User: This site on a type I site-specific deoxyribonuclease mixes oily side chains with charged and polar ones. How can a 63-residue helical minibinder cover such a surface when every polar group it buries must give up water?

The target sequence is MAISAPESIVKLVKKFKDNEHIYTSSDFDEENTKIEFINPFFEALGWDVHNKKEKAPQYKEVVFEDTVKINGKVKAPDYSFRLGGQKIFFVEAKKPSVKLDKDKHPAFQARRYAWNAKLPLSILTDFEEFAVYETNSKPHKKQNASVDRIKYYKYTDYVEKWEEIYNVFSKKTSITK

The starting binder is MSERIQQFKAEFEAAAGNIRKQMELLEDAIKQLSPEEFEEFMELLNKGGLFDSFLNSMKEALR

In silico complex, binder last:
């Protein structure tokens, strides 16, 4: 059976669309974007973003600002998603006023984290845009935002493309509760 | 190594290319195995490259 977008996703998309001028303003910051849109988005995919199950620290499904060493320096992606303590993918978050399809700096950040952790995928998102990068080669800061970008969604795609997103990024195998 | 861990490994390997089934097996293993058993299971998957193959399946599904 096809997996349709849950009501929570339909509501997030509607809220963003109905208030787009507010959410895309430079005054709407990254932290509020995480709280209001990105966290609920991944909760709809079945991830226990806030550790409501109270798992031990090493078994949390989501770790915020997970440390990754890059050239001997400590860096942290905004989110590290894990199963049983094993990293699956990273998420780098930005505020929606940042243009993710064009801005090479956030793309470099997202690609660099995954490259250094030897993960095959990373996500860069501000909820308005959702970019998936693969790790084929060492990222370079001068590469444009399209390099190694294998998937790109606008928030208006989420309902229609939900099954595709769910099949790859969900923790759940079937209908959520 | 218990027979149960071998069963999970065999099912995980047999489900190669099926991301949703492999996710289900990992979740089932988290629920059913003790922490020590789960750690042994994950060591077995990592040693054989099966976990890396699973992660690459996620990438390939988006291509």

Model: It has to match shape and chemistry locally, across the target's strands, loops and a helix. All the structures and binding effects here are computed predictions, not measurements.

User: Does M58I, in the binder's fourth helix, leave binding intact?

Model: No, it severely impairs predicted binding. Met58 packs against the target's Ile88, Phe89 and Val168, whereas isoleucine only grazes Ile88, Leu121 and Val168. Both are hydrophobic, so the shorter, branched shape is the likely problem. The starting design remains the running best.

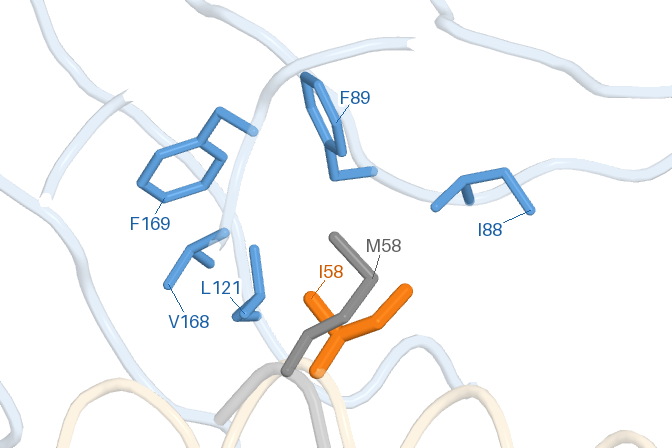
M58I with the old side chain in gray, the new in orange, and target residues including Ile88, Phe89 and Val168 in blue. Each close-up shows one of several predicted models, with close polar atoms joined by dashes; the description keeps to bonds found in a majority of the models.

User: Does L26A, in the second helix, leave the binder's affinity intact?

Model: Yes, predicted affinity is about the same. Alanine still touches the target's Leu83, and the binder's Phe54 now packs there too, perhaps offsetting contacts lost elsewhere. With no gain, Leu26 stays.

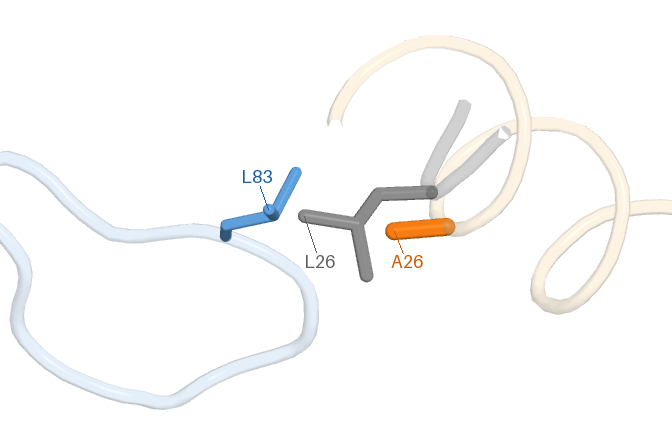
L26A beside the target's Leu83.

User: What is the verdict on N46R, in the third helix: tighter, looser or the same?

Model: The same, as modelled. Asn46 hardly reaches the target's Gln86, while the longer arginine hydrogen-bonds to it. That bond brings no clear benefit in this design, so the mutant is set aside.

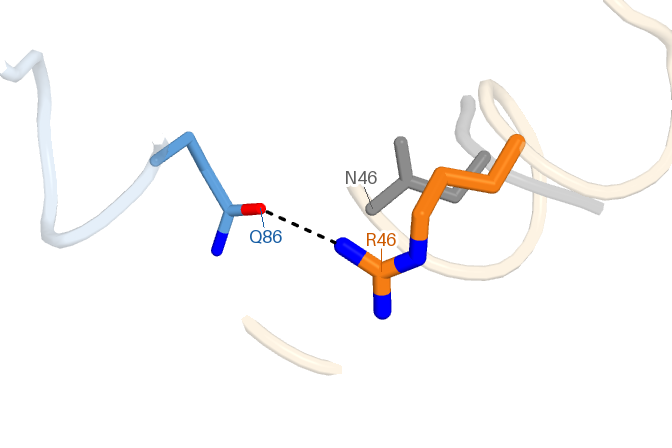
N46R beside the target's Gln86.

User: Is complex formation favoured or disfavoured by R20Q+M42I?

Model: Favoured, in the prediction. In the second helix, Arg20 hydrogen-bonds to the target's Asn167 and the backbone of Thr173. Glutamine instead packs on Asn167 and bonds to Ser170 and both residues' backbones, plausibly because its amide can donate and accept. In the third helix, Ile42 packs on the target's Gln86 as methionine does. Neither mutation can be credited alone, and both enter the running best.

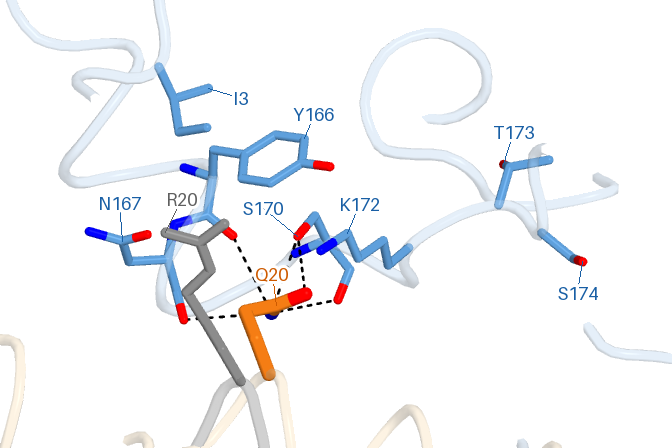
R20Q near the target's Asn167, Ser170 and Thr173.

User: On this new background, does M58I leave binding intact?

Model: No, predicted binding again suffers badly. Isoleucine packs only on the target's Leu121, giving up methionine's contacts with Ile88, Phe89 and Val168. The repeat suggests that this pocket needs a long, flexible side chain, and Met58 stays.

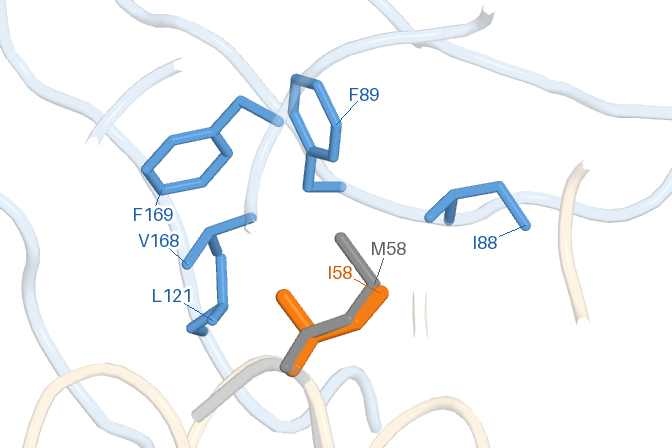
M58I among the target's Ile88, Phe89, Leu121 and Val168.

User: Does affinity hold up with E24P, in the second helix?

Model: No, predicted affinity drops. Glu24 forms a salt bridge with the target's Lys172, and proline keeps only the packing, while the binder's Met23 loses the target's Trp47. Proline also lacks the backbone hydrogen that a helix needs, so distortion may contribute. The mutant is dropped.

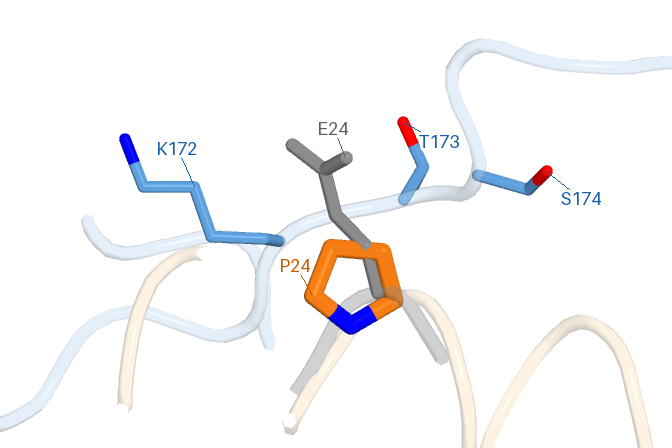
E24P near the target's Lys172 and Thr173.

User: And N46R on the current running best: tighter, looser or the same?

Model: Tighter, by prediction. Asn46 has no consistent target contact here, and arginine again hydrogen-bonds to the target's Gln86, though the binder's Phe51 loses touch with the target's Ile88. The contacts don't explain why the same bond accompanies a gain only now. N46R joins the running best.

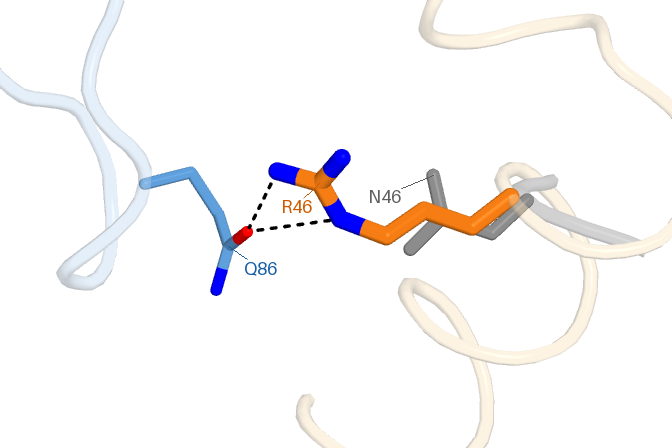
N46R with the target's Gln86.

User: Does E27W+P35V favour or disfavour the complex?

Model: It disfavours the modelled complex. In the second helix, Glu27 lies near the target's like-charged Glu61 but forms salt bridges with its Lys53 and Lys55. Tryptophan trades these for packing on the target's Glu61, Leu83, Lys171 and Thr173. In the third helix, Val35 packs on the target's Tyr59, which proline only brushes. The extra contact brings no net benefit, but the two effects can't be separated. Neither mutation is kept.

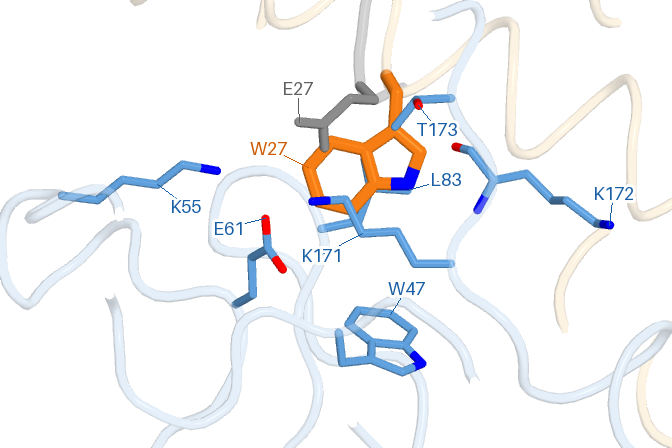
E27W near the target's Lys55, Glu61, Leu83 and Lys171.

User: Does M58E leave binding intact?

Model: No, predicted binding is far weaker, and the mutant has no reliable docked position. Met58 sits against the target's Ile88, Phe89, Val168 and Phe169. A carboxylate there would presumably shed water without finding a charged partner. Methionine stays.

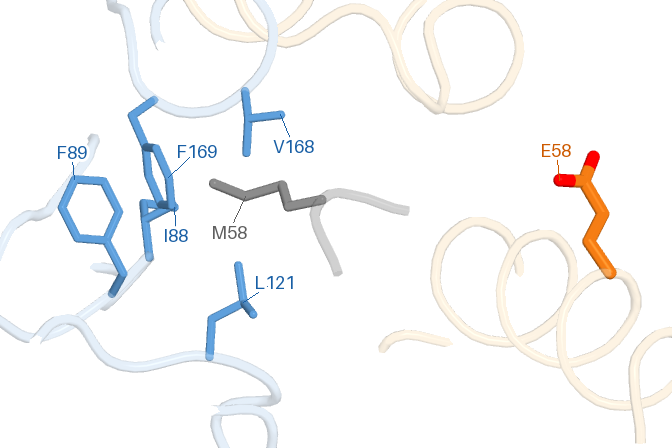
M58E overlaid on the earlier design's pose, with the target's Ile88, Phe89, Val168 and Phe169.

User: Is affinity preserved with E24Q?

Model: Yes, computed affinity is essentially unchanged, and Glu24 stays. In this running best it has no persistent target contact, and glutamine just skims the target's Lys172. The charge seems dispensable here, which makes backbone disruption the likelier reason for proline's cost.

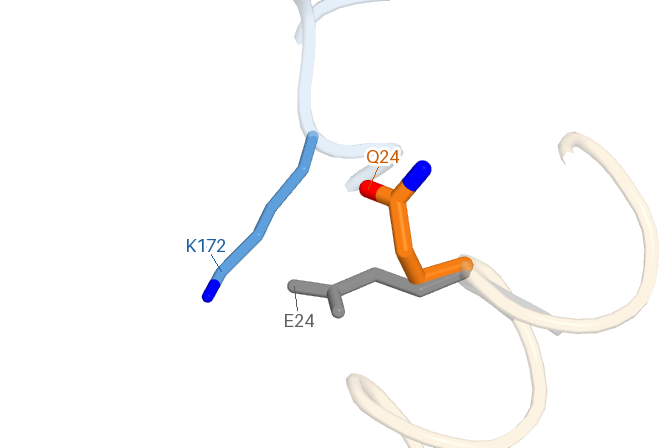
E24Q beside the target's Lys172.

User: What is the verdict on M23F, also in the second helix?

Model: About the same predicted binding. Met23 packs on the target's Trp47 and Leu83, and phenylalanine keeps both while also reaching Ile88. This patch apparently accepts a larger hydrophobic group without rewarding it, so the running best is unchanged.

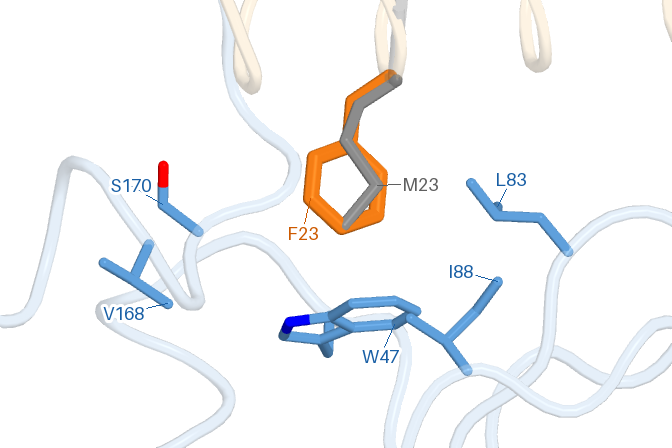
M23F near the target's Trp47, Leu83 and Ile88.

User: Is complex formation favoured or disfavoured by M23E?

Model: Strongly disfavoured, according to the prediction. Glutamate still touches the target's Leu83 and hydrogen-bonds to the backbone of Lys172, but loses Trp47. The binder's Ile30 also loses Leu83. One hydrogen bond probably cannot repay placing a charge against an oily patch, and Met23 stays.

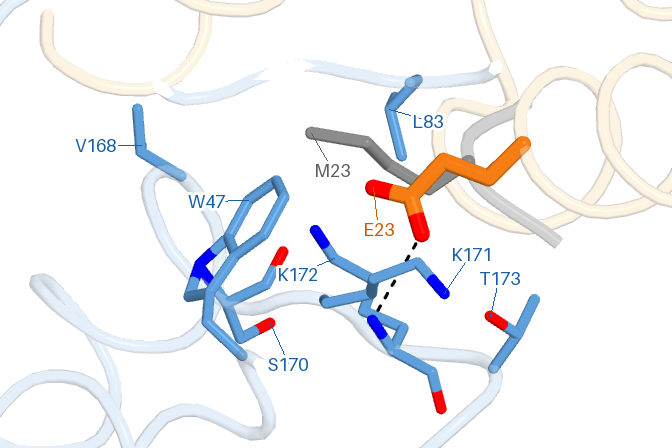
M23E near the target's Trp47, Leu83 and Lys172.

User: Does K59Y, in the fourth helix, leave binding intact?

Model: No, it impairs predicted binding. Lys59 packs on the target's Pro120, Leu121 and Glu134. Tyrosine keeps Glu134 and reaches Ile150 but leaves the other two, and the binder's Arg63 loses its salt bridge to Glu134. The rigid ring may be too bulky here, and it is not adopted.

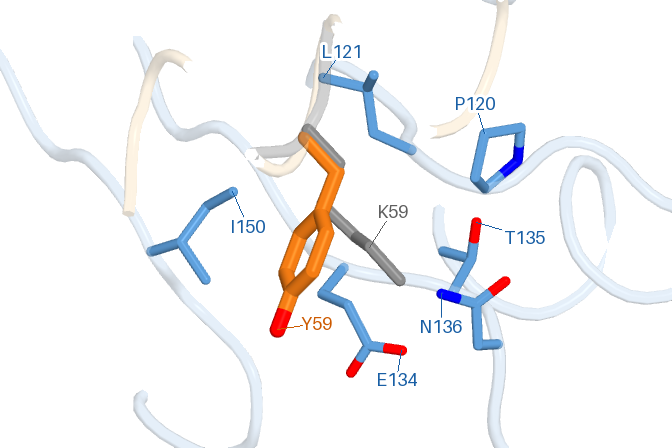
K59Y near the target's Pro120, Leu121, Glu134 and Ile150.

User: Does L55E, one helical turn earlier, leave affinity intact?

Model: No, affinity is predicted to fall. Leu55 covers the target's Ile88 and Pro120, while glutamate keeps only Pro120. The binder's Phe51, Met58 and Lys59 each lose a contact too, suggesting that the charge unsettles this helix's fit. Leucine stays.

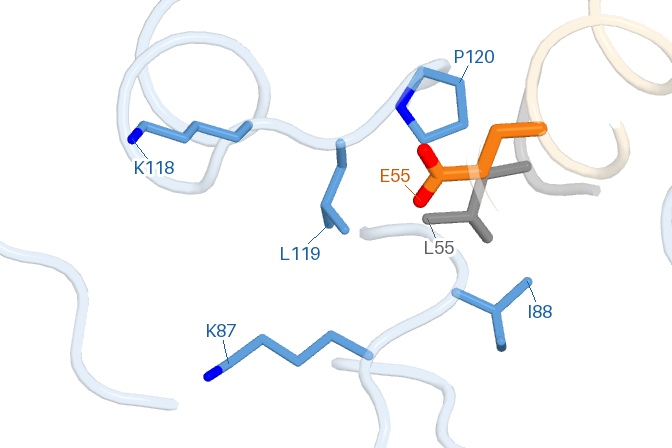
L55E near the target's Ile88 and Pro120.

User: Is K59V tighter, looser or the same?

Model: Tighter, as computed. Valine keeps lysine's contacts with the target's Pro120, Leu121 and Glu134 and adds Ile150. The binder's Asn56 now packs on Pro120 and hydrogen-bonds to the target's Asn136. A compact hydrophobic group probably lets the helix settle better than lysine or tyrosine allows. K59V enters the running best.

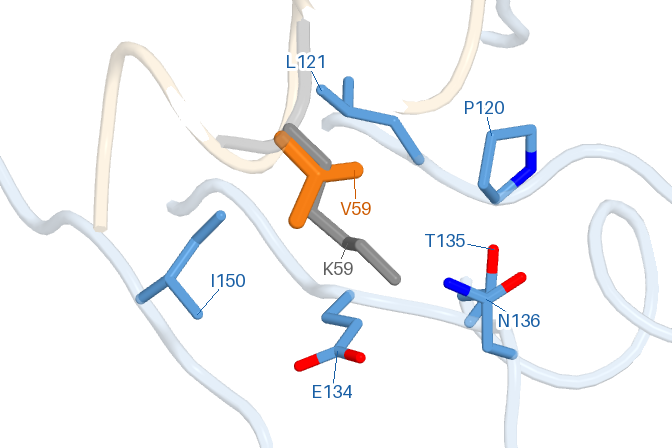
K59V among the target's Pro120, Leu121, Glu134 and Ile150.

User: How does complex formation fare with I19W+F51K?

Model: It is heavily disfavoured in the prediction, with no dependable binding pose. In the running best, Ile19 of the second helix packs on the target's Val168, and Phe51 of the fourth on its Gln86. Tryptophan might crowd the first spot, or lysine might disrupt packing at the second, but this mutant can't tell us which. Both are discarded.

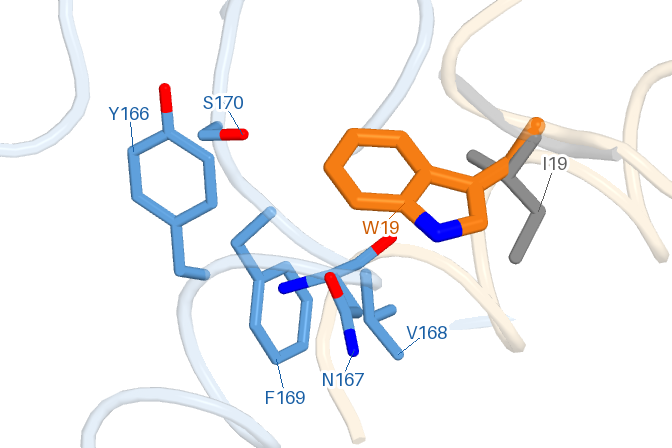
I19W overlaid on the earlier design's pose, near the target's Asn167 and Val168.

User: Does I19V+F51Y leave binding intact?

Model: Yes, predicted binding is essentially untouched. The smaller Val19 only lightly meets the target's Asn167 and Val168. Tyr51 keeps the ring against the target's Gln86, and its hydroxyl allows a hydrogen bond to the backbone of Lys87. A small loss and gain may cancel, or neither may matter. The running best stands.

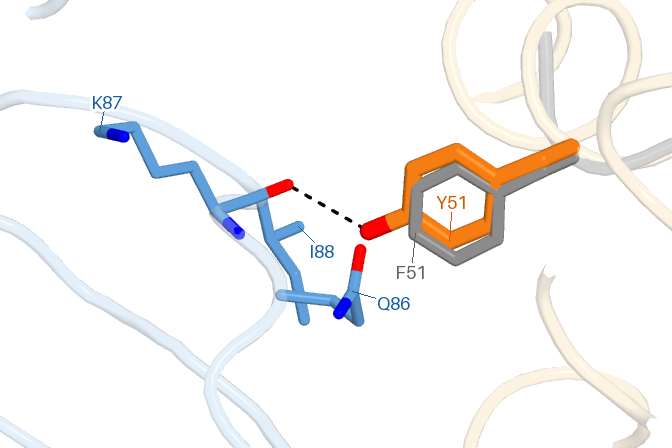
F51Y beside the target's Gln86 and Lys87.

User: Does E27L+V59Y leave affinity intact?

Model: No, predicted affinity drops sharply. Leu27 removes the like charge near the target's Glu61 and packs on its Leu83 and Lys171. The binder's Tyr59 keeps the target's Leu121, Glu134 and Ile150 but loses Pro120, and the binder's Asn56 loses both Pro120 and Asn136. The earlier K59Y result makes tyrosine the suspect, though this pair alone can't establish that. Neither is carried forward.

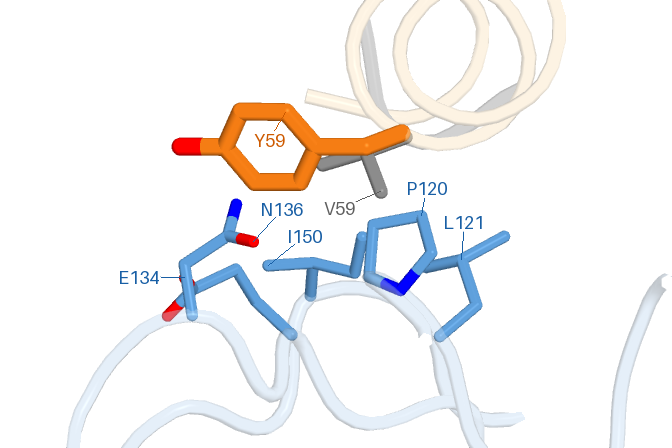
V59Y near the target's Pro120, Leu121, Asn136 and Ile150.

User: And the verdict on E27L alone?

Model: The same predicted binding, so Glu27 stays. Leucine packs on the target's Lys171, and removing the like charge near its Glu61 brings no evident gain. Since E27L is tolerated alone, V59Y probably accounts for the previous mutant's drop.

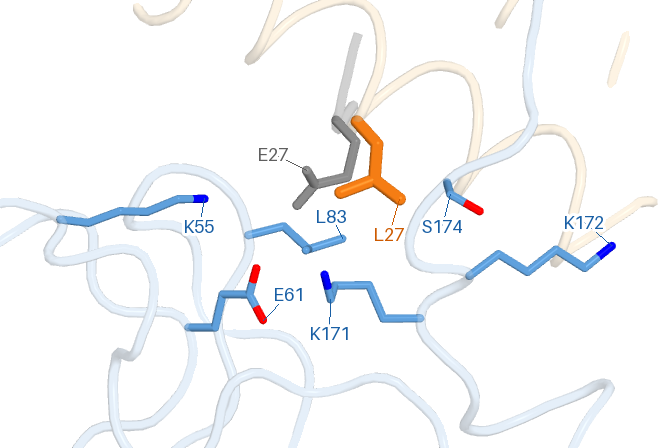
E27L near the target's Glu61 and Lys171.

User: Which design is best overall?

Model: The one carrying R20Q+M42I+N46R+K59V. It is predicted to bind far better than the start, with a confidently modelled interface.

Its sequence is MSERIQQFKAEFEAAAGNIQKQMELLEDAIKQLSPEEFEEFIELLRKGGLFDSFLNSMVEALR

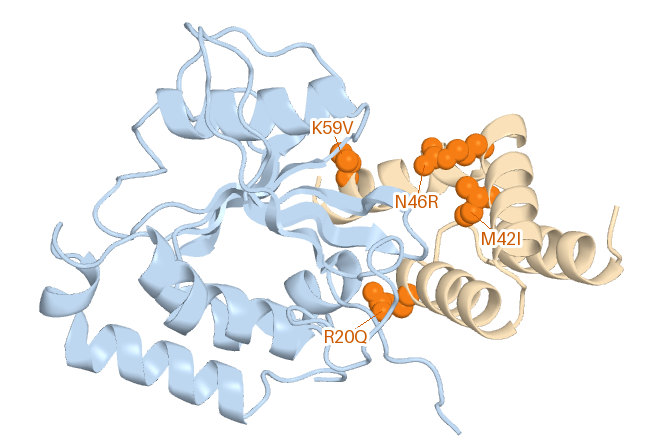
The final complex, with the target pale blue, the binder pale orange and side chains that differ from the start as orange spheres.

User: What does this target want from a binder?

Model: The predictions favour a closely fitted hydrophobic face on the binder's fourth helix. That means long, flexible Met58 against the target's Ile88, Phe89, Val168 and Phe169, Leu55 over Ile88 and Pro120, and compact Val59 between Pro120, Leu121 and Ile150. Binder position 23 also favours a hydrophobic group, either methionine or phenylalanine. The binder's Leu62 packing and its Arg63 salt bridge to the target's Glu134 persist, though neither is tested by mutation.

Around that core, the predictions favour Gln20 bonding to the target's Asn167 and Ser170, assessed only together with Ile42, and on that background Arg46 reaching the target's Gln86. Binder positions 24, 26 and 27 tolerate some substitutions without gain. The models argue against glutamate at 23, 55 or 58, isoleucine at 58, tyrosine at 59, proline at 24, and the pairs I19W+F51K and E27W+P35V.